The target is a T9SS type A sorting domain-containing protein from the Bacteroidota/Chlorobiota group, possibly a single domain of it.

Target sequence: MTACDSQQQQDEFVSSASDTPSGFVRTDSNGAIVDDDKDDWRIAPIYGGKVRLDPPYPNPATVDFVTIPVTILEFNSIQGGLSLRARDASGNLRTLDDILDSSDPGAYIFRFSPALLARTGLIRLFIFDRLGELVSYGDLMVE

Starting binder, a 65-residue minibinder: NLTEEERLERLRRFYKYAIGVLLENAKRWTEGEYRVARRNLIKAAAEYGEVPEEFAERVYEEVLQ

The predicted pose of the binder on its target:
């Protein structure tokens, strides 16, 4: 099992992304954390040291754009970009925004309108790489 | 374990590319988005380099020149 520890941790991370949302990181419109939730927006074990996320802001979201800051730490660490997605009412994953060129270290953002979610309440969002591997997940409160 | 000089060189290499990416992407961002992203880049660099945030900020300014 030691030879597969990071993949086992990744599988557990992916499994936990299916849990029912129970909280969120509250942030203001300047990106400051007002009330933290350490279980949200963690980086998948296989991407440790390669990607850093900051929580979406503002959270709760209303009518303005939501921003999720992403920092890429190493060259070629993200295979072909990143996709931010959420499930629609039918349970299908729908893309909210893409970062199409993330091969270089640096600062990137996701930016999307909460109107794309077409509902209110606590909604789980997912970040995937190009190959469909889960990079992170967390919750947005839409008001 | 990295020496101080090795950490400094890692930061310089990271910033050489990362500041360029930040400035290019910031052309499409609001001033607020740029400000948050810059601070987050410096925080990330500090974590990546295992150095204090103030040190990572000084290296940022050095490379920007």
């Amino acid at each position: 099992m030691t030879a597969c520890d990071s993949q086992q941790q990744q599988d557990e991370f992916v499994s936990s992304a299916s849990d029912t949302p129970s909280g969120f990181v509250r942030t203001d419109s300047n990106g400051a954390i007002v009330d933290d939730d350490k279980d949200d927006w963690r980086i998948a074990p296989i991407y440790g040291g390669k990607v850093r996320l900051d929580p979406p802001y503002p959270n709760p979201a209303t009518v303005d754009f939501v921003t999720i800051p992403v920092t890429i730490l190493e060259f070629n660490s993200i295979q072909g970009g990143l996709s931010l997605r959420a499930r629609d009412a039918s349970g299908n994953l729908r893309t909210l925004d893409d970062i199409l060129d993330s091969s270089d270290p640096g600062a990137y953002i996701f930016r999307f309108s909460p109107a794309l979610l077409a509902r209110t309440g606590l909604i789980r969002l997912f970040i995937f790489d190009r190959l469909g591997e889960l990079v992170s997940y967390g919750d947005l409160m839409v008001e | 374990n990295l020496t101080e000089e090795e950490r400094l060189e890692r930061l310089r290499r990271f910033y050489k590319y990362a500041i360029g990416v930040l400035l290019e992407n910031a052309k499409r961002w609001t001033e607020g988005e740029y400000r948050v992203a810059r601070r987050n880049l410096i925080k990330a660099a500090a974590e990546y380099g295992e150095v204090p945030e103030e040190f990572a900020e000084r290296v940022y300014e050095e490379v920007l020149q």

All structures and outcomes here come from computation, and none from experiment.

The first variant is Ala44Leu, and the predicted binding is much weaker than that of the starting design, which remains the incumbent. Ala44, in the binder's second helix, packs against Thr71 on a target strand. With leucine there, the model cannot place the binder reliably. The likely reason is that the helix lies close enough to the strand to admit a methyl group but not a bulky side chain.

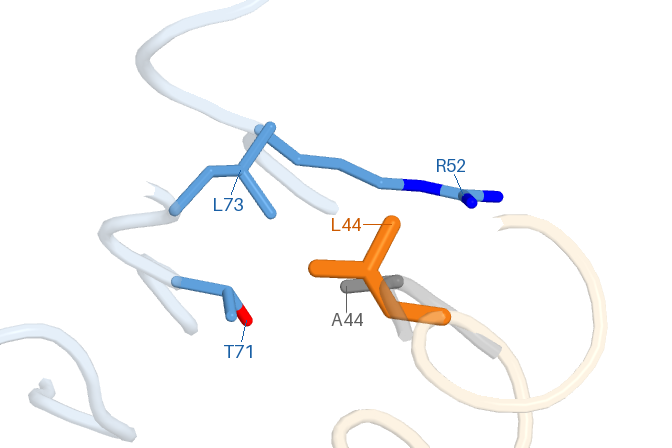
Ala44Leu beside target Arg52, Thr71 and Leu73, with the old side chain in gray, the new one in orange and the target's residues in blue. Each close-up shows one of several predicted models, with close polar atoms joined by dashes; the description keeps to bonds found in a majority of the models.

According to the prediction, the Leu22Gln variant binds the target worse than the incumbent. Leu22, in the binder's first helix, rests on target Ala107, and the glutamine variant has no well-defined binding mode. An alanine methyl offers nothing to a polar amide, so glutamine probably gives up a fitted hydrophobic contact for no return. Leucine stays.

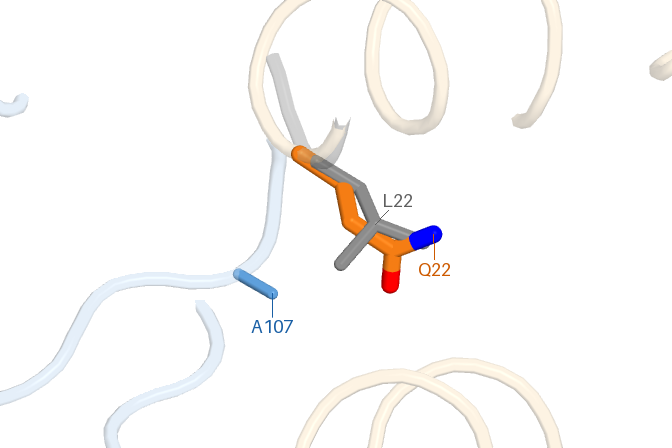
Leu22Gln next to target Ala107.

Asn40Lys is predicted to make the binder far better at holding the target. Asn40, in the second helix, packs against and hydrogen-bonds to target Asp54, while its backbone hydrogen-bonds to target Arg52. Lysine gives up those hydrogen bonds but keeps the packing, forms a salt bridge with Asp54 and reaches target Pro69. Elsewhere, binder Val36 picks up target Asn30, and binder Glu47 stops packing on Arg52 while keeping its salt bridge to it. The longer side chain plausibly helps in two ways, covering the proline with its aliphatic stem and meeting the acid with its charged tip. This variant becomes the incumbent.

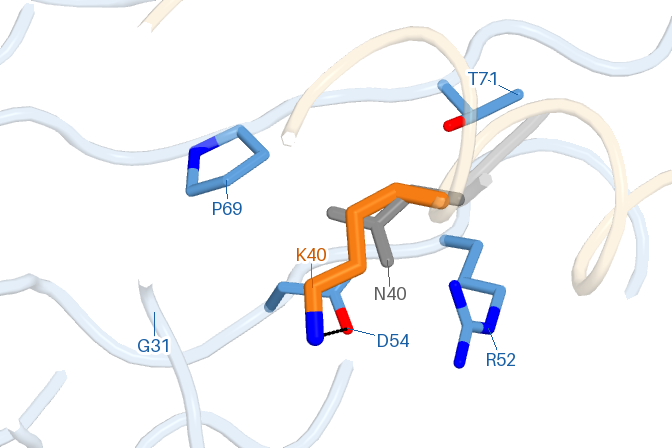
Asn40Lys among target Gly31, Arg52, Asp54, Pro69 and Thr71.

The Phe14Asn/Trp29Tyr/Leu41Ala variant is expected to lose a great deal of affinity. In the incumbent, Phe14 of the first helix packs on target Leu73 and Pro105. Trp29, in the loop between the helices, lies across target Ala107, Tyr108 and Ile109, and Leu41 of the second helix covers target Gly106. Each replacement removes hydrophobic surface, and no dependable complex emerges. That shared loss is a reasonable explanation, although the damage cannot be assigned to any one change, and none is kept.

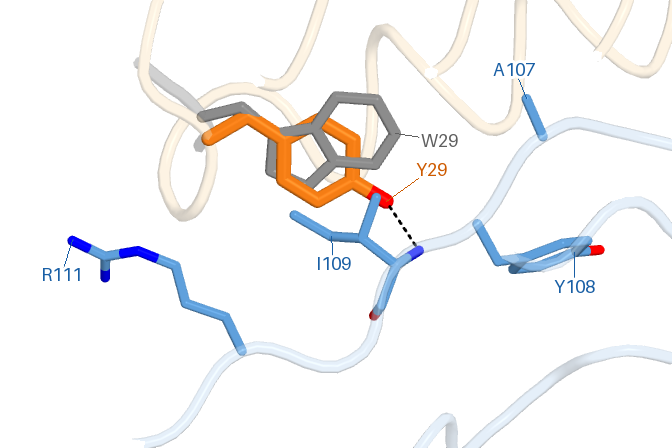
Trp29Tyr with target Ala107, Tyr108, Ile109 and Arg111.

When Glu33Leu is introduced, the modelled complex is much weaker. Binder Glu33, early in the second helix, packs on target Ile109 and forms a salt bridge with target Arg111. Leucine touches both and also target Thr67, but cannot pair with the arginine's charge. Binder Leu41 gains a contact with target Ala107. Against that, the backbone hydrogen bond from binder Arg28 to Arg111 disappears, as does the packing of binder Trp29 on target Tyr108 and of binder Val36 on target Asn30. Added packing seems a poor substitute for the charge pair, so glutamate is retained.

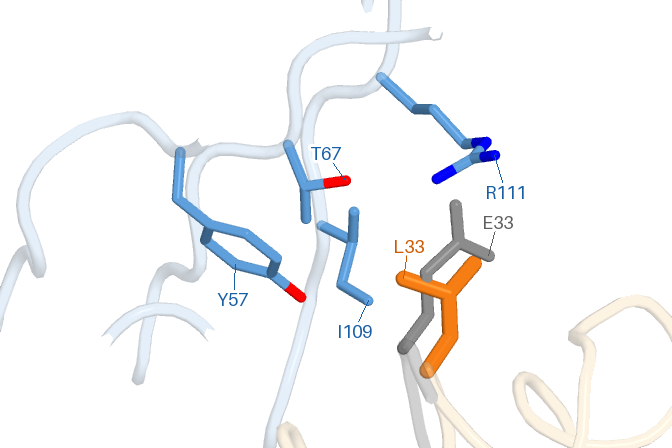
Glu33Leu near target Tyr57, Thr67, Ile109 and Arg111.

After Asn25Arg, the binder is predicted to show a large loss in affinity relative to the incumbent. Asn25, in the first helix, hydrogen-bonds to the backbone of target Ala107. With arginine, the binder's position on the target becomes uncertain. A short amide is well suited to meeting an exposed strand backbone at close range, whereas arginine probably overshoots it and brings a charge that is costly to bury. Asparagine stays.

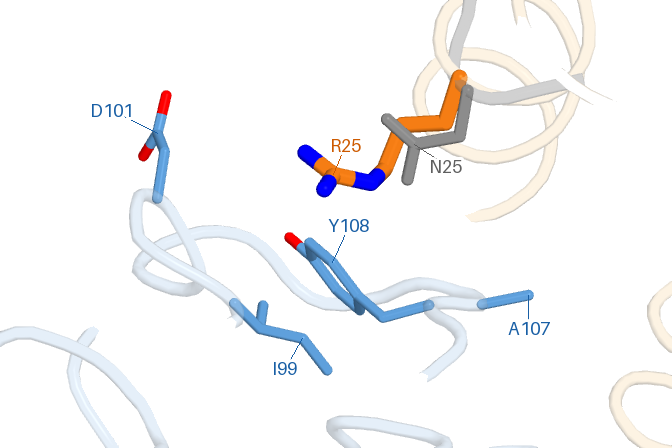
Asn25Arg with target Ile99, Asp101, Ala107 and Tyr108.

For Glu33Met/Val36Met/Leu41Phe, the computed binding is weakened relative to the incumbent. All three changes lie in the binder's second helix. Met33 packs on target Ile109 and Arg111 without the salt bridge. Met36 keeps the valine's contacts with target Asn30 and Tyr57 and adds Gly31, while Phe41 extends from target Gly106 to Ala107. Binder Ala18 also comes to touch target Pro105, but binder Arg28 again loses its backbone hydrogen bond to Arg111. Losing the acid may outweigh the broader packing, though the changes are not separated here. The incumbent stands.

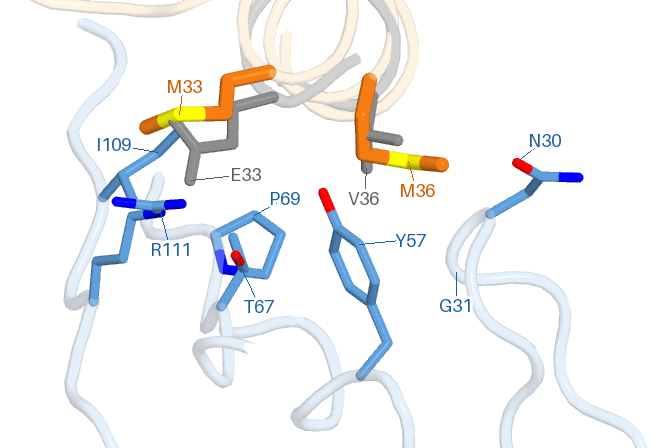
Val36Met and Glu33Met with target Asn30, Gly31, Tyr57, Ile109 and Arg111.

The prediction has the Tyr17His/Leu22Phe/Tyr48Leu variant binding far worse than the incumbent. In the binder's first helix, Tyr17 packs on target Phe75 and Leu22 on target Ala107, and in the second, Tyr48 packs on target Leu73. The variant cannot be positioned with any certainty. Smaller side chains at 17 and 48 could leave those hydrophobic loop residues less well covered, and a ring at 22 could crowd Ala107, but the result does not distinguish these possibilities. All three changes are dropped.

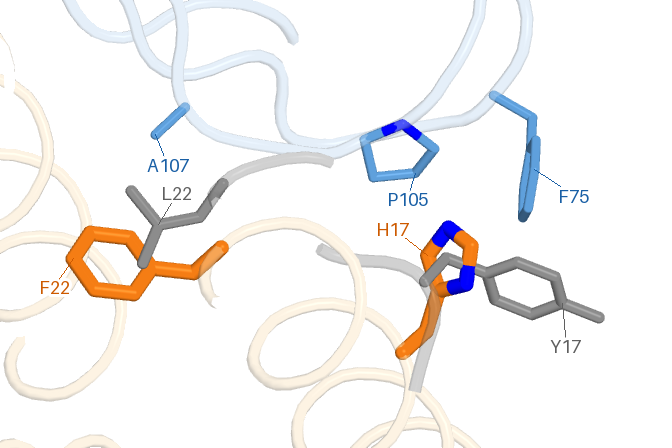
Tyr17His and Leu22Phe, with the variant laid onto the incumbent's pose, beside target Phe75, Pro105 and Ala107.

According to the prediction, Glu33Gln makes the binder much worse at holding the target. Glutamine has nearly the shape of glutamate, so this is a fairly clean test of charge. It still packs on target Ile109 and gains a hydrogen bond to target Thr67, but the salt bridge to target Arg111 is gone. Binder Arg28 loses its backbone hydrogen bond to Arg111, and binder Val36 leaves target Asn30. Leucine, methionine and glutamine at 33 all come with the loss of that Arg28 bond, which suggests that the acid also holds Arg111 in place for it. Glutamate stays.

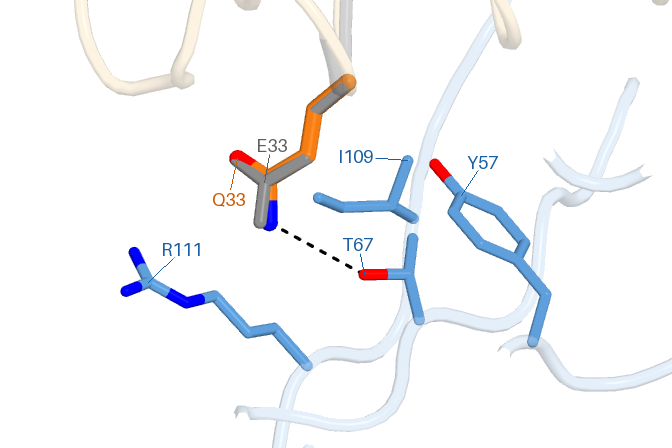
Glu33Gln near target Tyr57, Thr67, Ile109 and Arg111.

The Val36Phe variant suffers a large loss of predicted affinity. Binder Val36 packs on target Asn30 and Tyr57, and phenylalanine keeps both while spreading onto Gly31, Asp54 and Pro69. Binder Glu33 gains a hydrogen bond to target Thr67. However, binder Lys40 no longer packs on Pro69, and binder Leu22 parts from target Ala107. The ring appears to take space that Lys40 was using and may shift the binder as a whole, so touching more of the target need not mean fitting it better. Valine is kept.

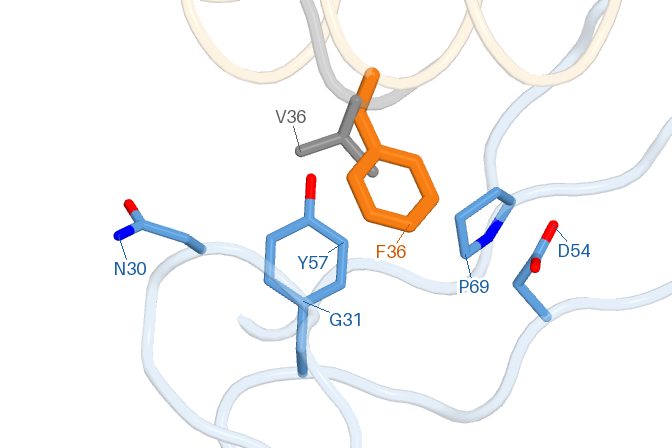
Val36Phe among target Asn30, Gly31, Asp54, Tyr57 and Pro69.

With Phe14Ser/Val36Thr/Glu47Ala, the computed complex is far weaker. These changes remove the binder's ring against target Leu73 and Pro105, put a hydroxyl into its contact with target Asn30 and Tyr57, and take away the acid that Glu47, in the second helix, offers to target Arg52. No trustworthy arrangement of the two chains results. Both variants that make position 14 small and polar fare badly, which hints that the ring matters, but each carries other changes. The incumbent is unchanged.

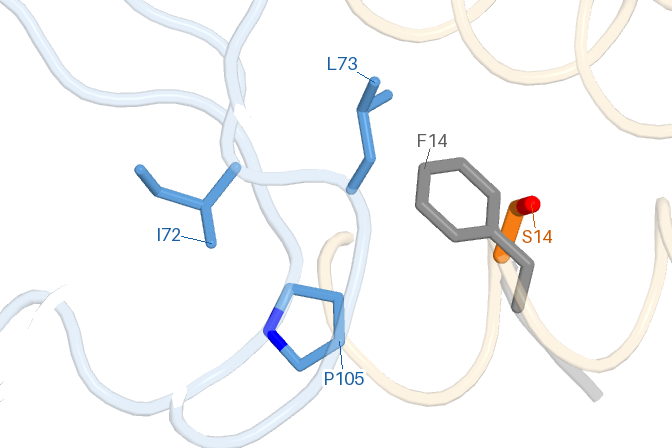
Phe14Ser, with the variant laid onto the incumbent's pose, near target Ile72, Leu73 and Pro105.

After Leu22Ile, the binder is expected to fall far below the incumbent in affinity. Isoleucine packs on target Ala107 just as leucine does, so the contacts do not explain the result. Branching closer to the backbone may suit the helix or the local fit less well. Taken with the glutamine variant, this suggests that the position depends on leucine's shape as well as its hydrophobicity, and leucine remains.

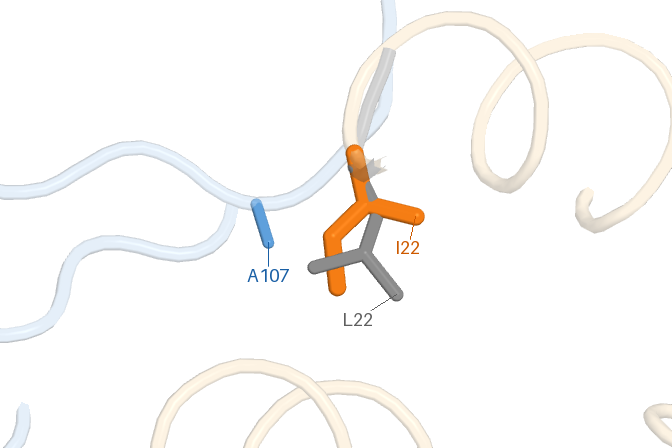
Leu22Ile next to target Ala107.

For Lys40Tyr, predicted binding is improved relative to the incumbent. Tyrosine keeps the lysine's packing on target Asp54 and Pro69, gives up the salt bridge to Asp54 and forms a hydrogen bond to the backbone of target Gly31. Binder Val36 loses its contact with target Asn30. A positive charge is evidently not required at 40. What lysine and tyrosine share is a long side chain that reaches Pro69 and ends in a polar group, and the ring may provide the firmer surface. This variant is the new incumbent.

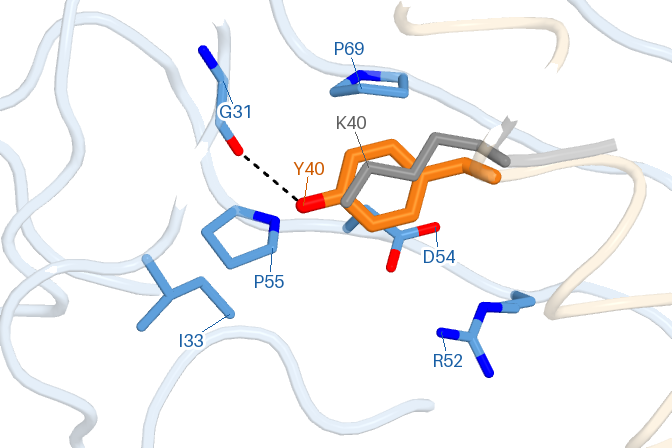
Lys40Tyr among target Gly31, Arg52, Asp54, Pro55 and Pro69.

By the prediction, the Tyr17Thr/Val21Thr/Lys43Glu variant binds the target better than the incumbent. In the binder's first helix, Thr17 keeps the tyrosine's contact with target Phe75 and adds Asp104. Thr21 keeps the valine's packing on target Gly106 and Tyr108, and now both packs on Pro105 and hydrogen-bonds to its backbone, as suits a valine-sized residue bearing a hydroxyl. In the second helix, Lys43 only grazes target Arg52, whereas Glu43 forms a salt bridge with it, at the price of sitting near the like-charged target Asp54. The new polar pairings may account for the gain, but no change is tested alone. All three are carried forward.

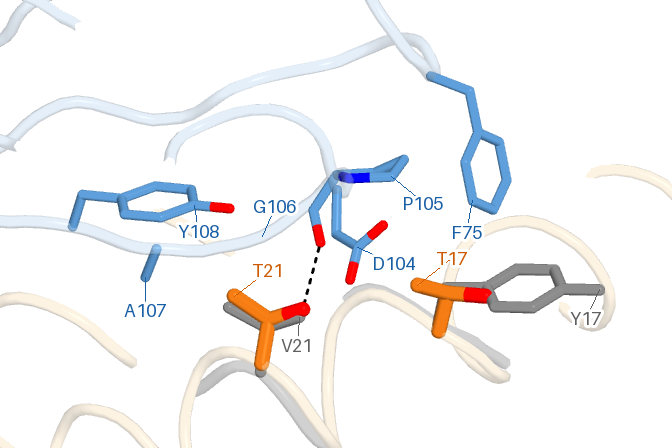
Val21Thr and Tyr17Thr along target Phe75, Asp104, Pro105, Gly106 and Tyr108.

Gly20Pro is predicted to leave the binder about as good at holding the target as before. Position 20 is in the binder's first helix, and neither residue makes a lasting contact with the target. Proline usually strains a helix, so this neutral result says little about its effect on the fold. The incumbent keeps its glycine.

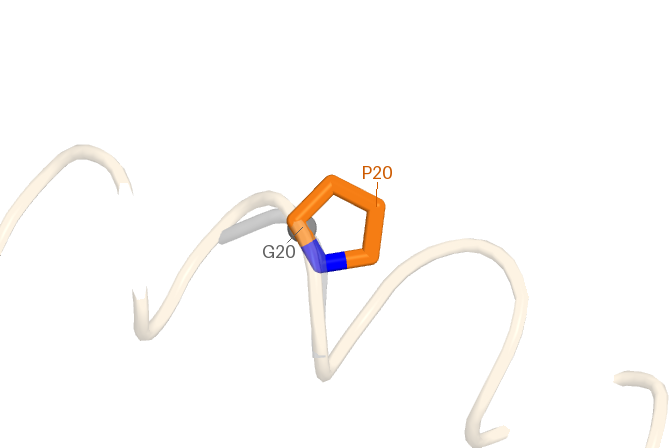
Gly20Pro, with no target residue close enough to be drawn.

The Glu33Arg/Val36Met/Tyr40Phe variant loses much of its computed affinity. Binder position 33 now presents a positive charge where it paired with target Arg111, position 36 grows where it packed on target Tyr57, and position 40 lacks the hydroxyl to bond with target Gly31. The model finds no convincing way to seat this binder. The charge reversal is a natural suspect given the other results at 33, but it is not isolated, and the variant is set aside.

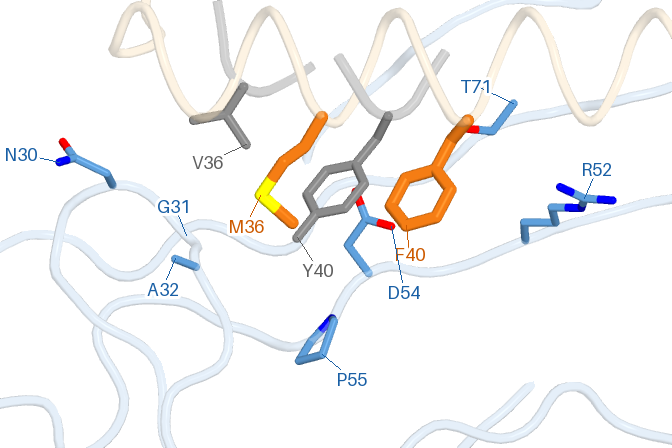
Tyr40Phe and Val36Met with target Asn30, Gly31, Arg52, Asp54 and Pro55.

The best design overall is therefore the starting binder with Tyr17Thr/Val21Thr/Asn40Tyr/Lys43Glu. It is predicted to bind far better than the start, and its interface is modelled with confidence.

Final sequence: NLTEEERLERLRRFYKTAIGTLLENAKRWTEGEYRVARRYLIEAAAEYGEVPEEFAERVYEEVLQ

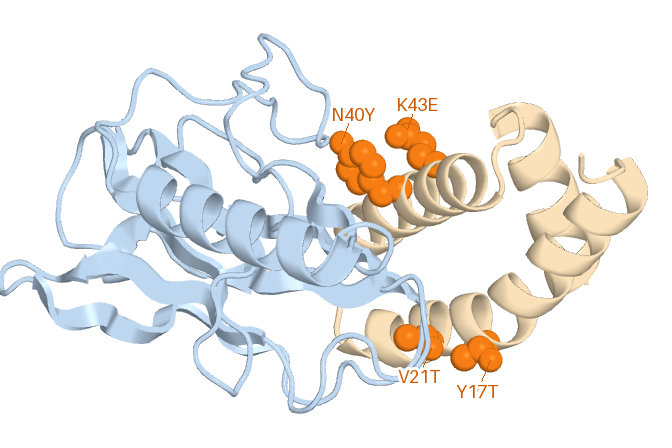
The whole final complex, with the target in pale blue, the binder in pale orange and the side chains that differ from the start as orange spheres.

The predictions favor a binder that fits closely along the target's stretch from Pro105 to Ile109 and meets Arg111 and Arg52 with acids. The firmest evidence comes from single changes. It supports glutamate at binder position 33 for target Arg111, leucine at 22 and the short amide of asparagine at 25 for target Ala107, and compact side chains at 36 and 44, facing target Tyr57 and Thr71. Position 40 is the place for a longer side chain with a polar tip that covers target Asp54 and Pro69, and tyrosine, bonding to the Gly31 backbone, is the best of those tried.

Support for the other positions comes only from combined changes and modelled contacts. It favors hydrophobic cover from binder Phe14 and Tyr48 over target Leu73, from Trp29 over target Ala107 to Ile109, and from Leu41 over target Gly106. It also favors threonines at 17 and 21 beside the target loop holding Asp104 and Pro105, and glutamates at 43 and 47 for target Arg52. The predictions argue against removing or reversing the charge at 33, adding bulk at 25, 36 or 44, assuming that a similar residue can stand in for Leu22, and stripping several hydrophobic contacts at once.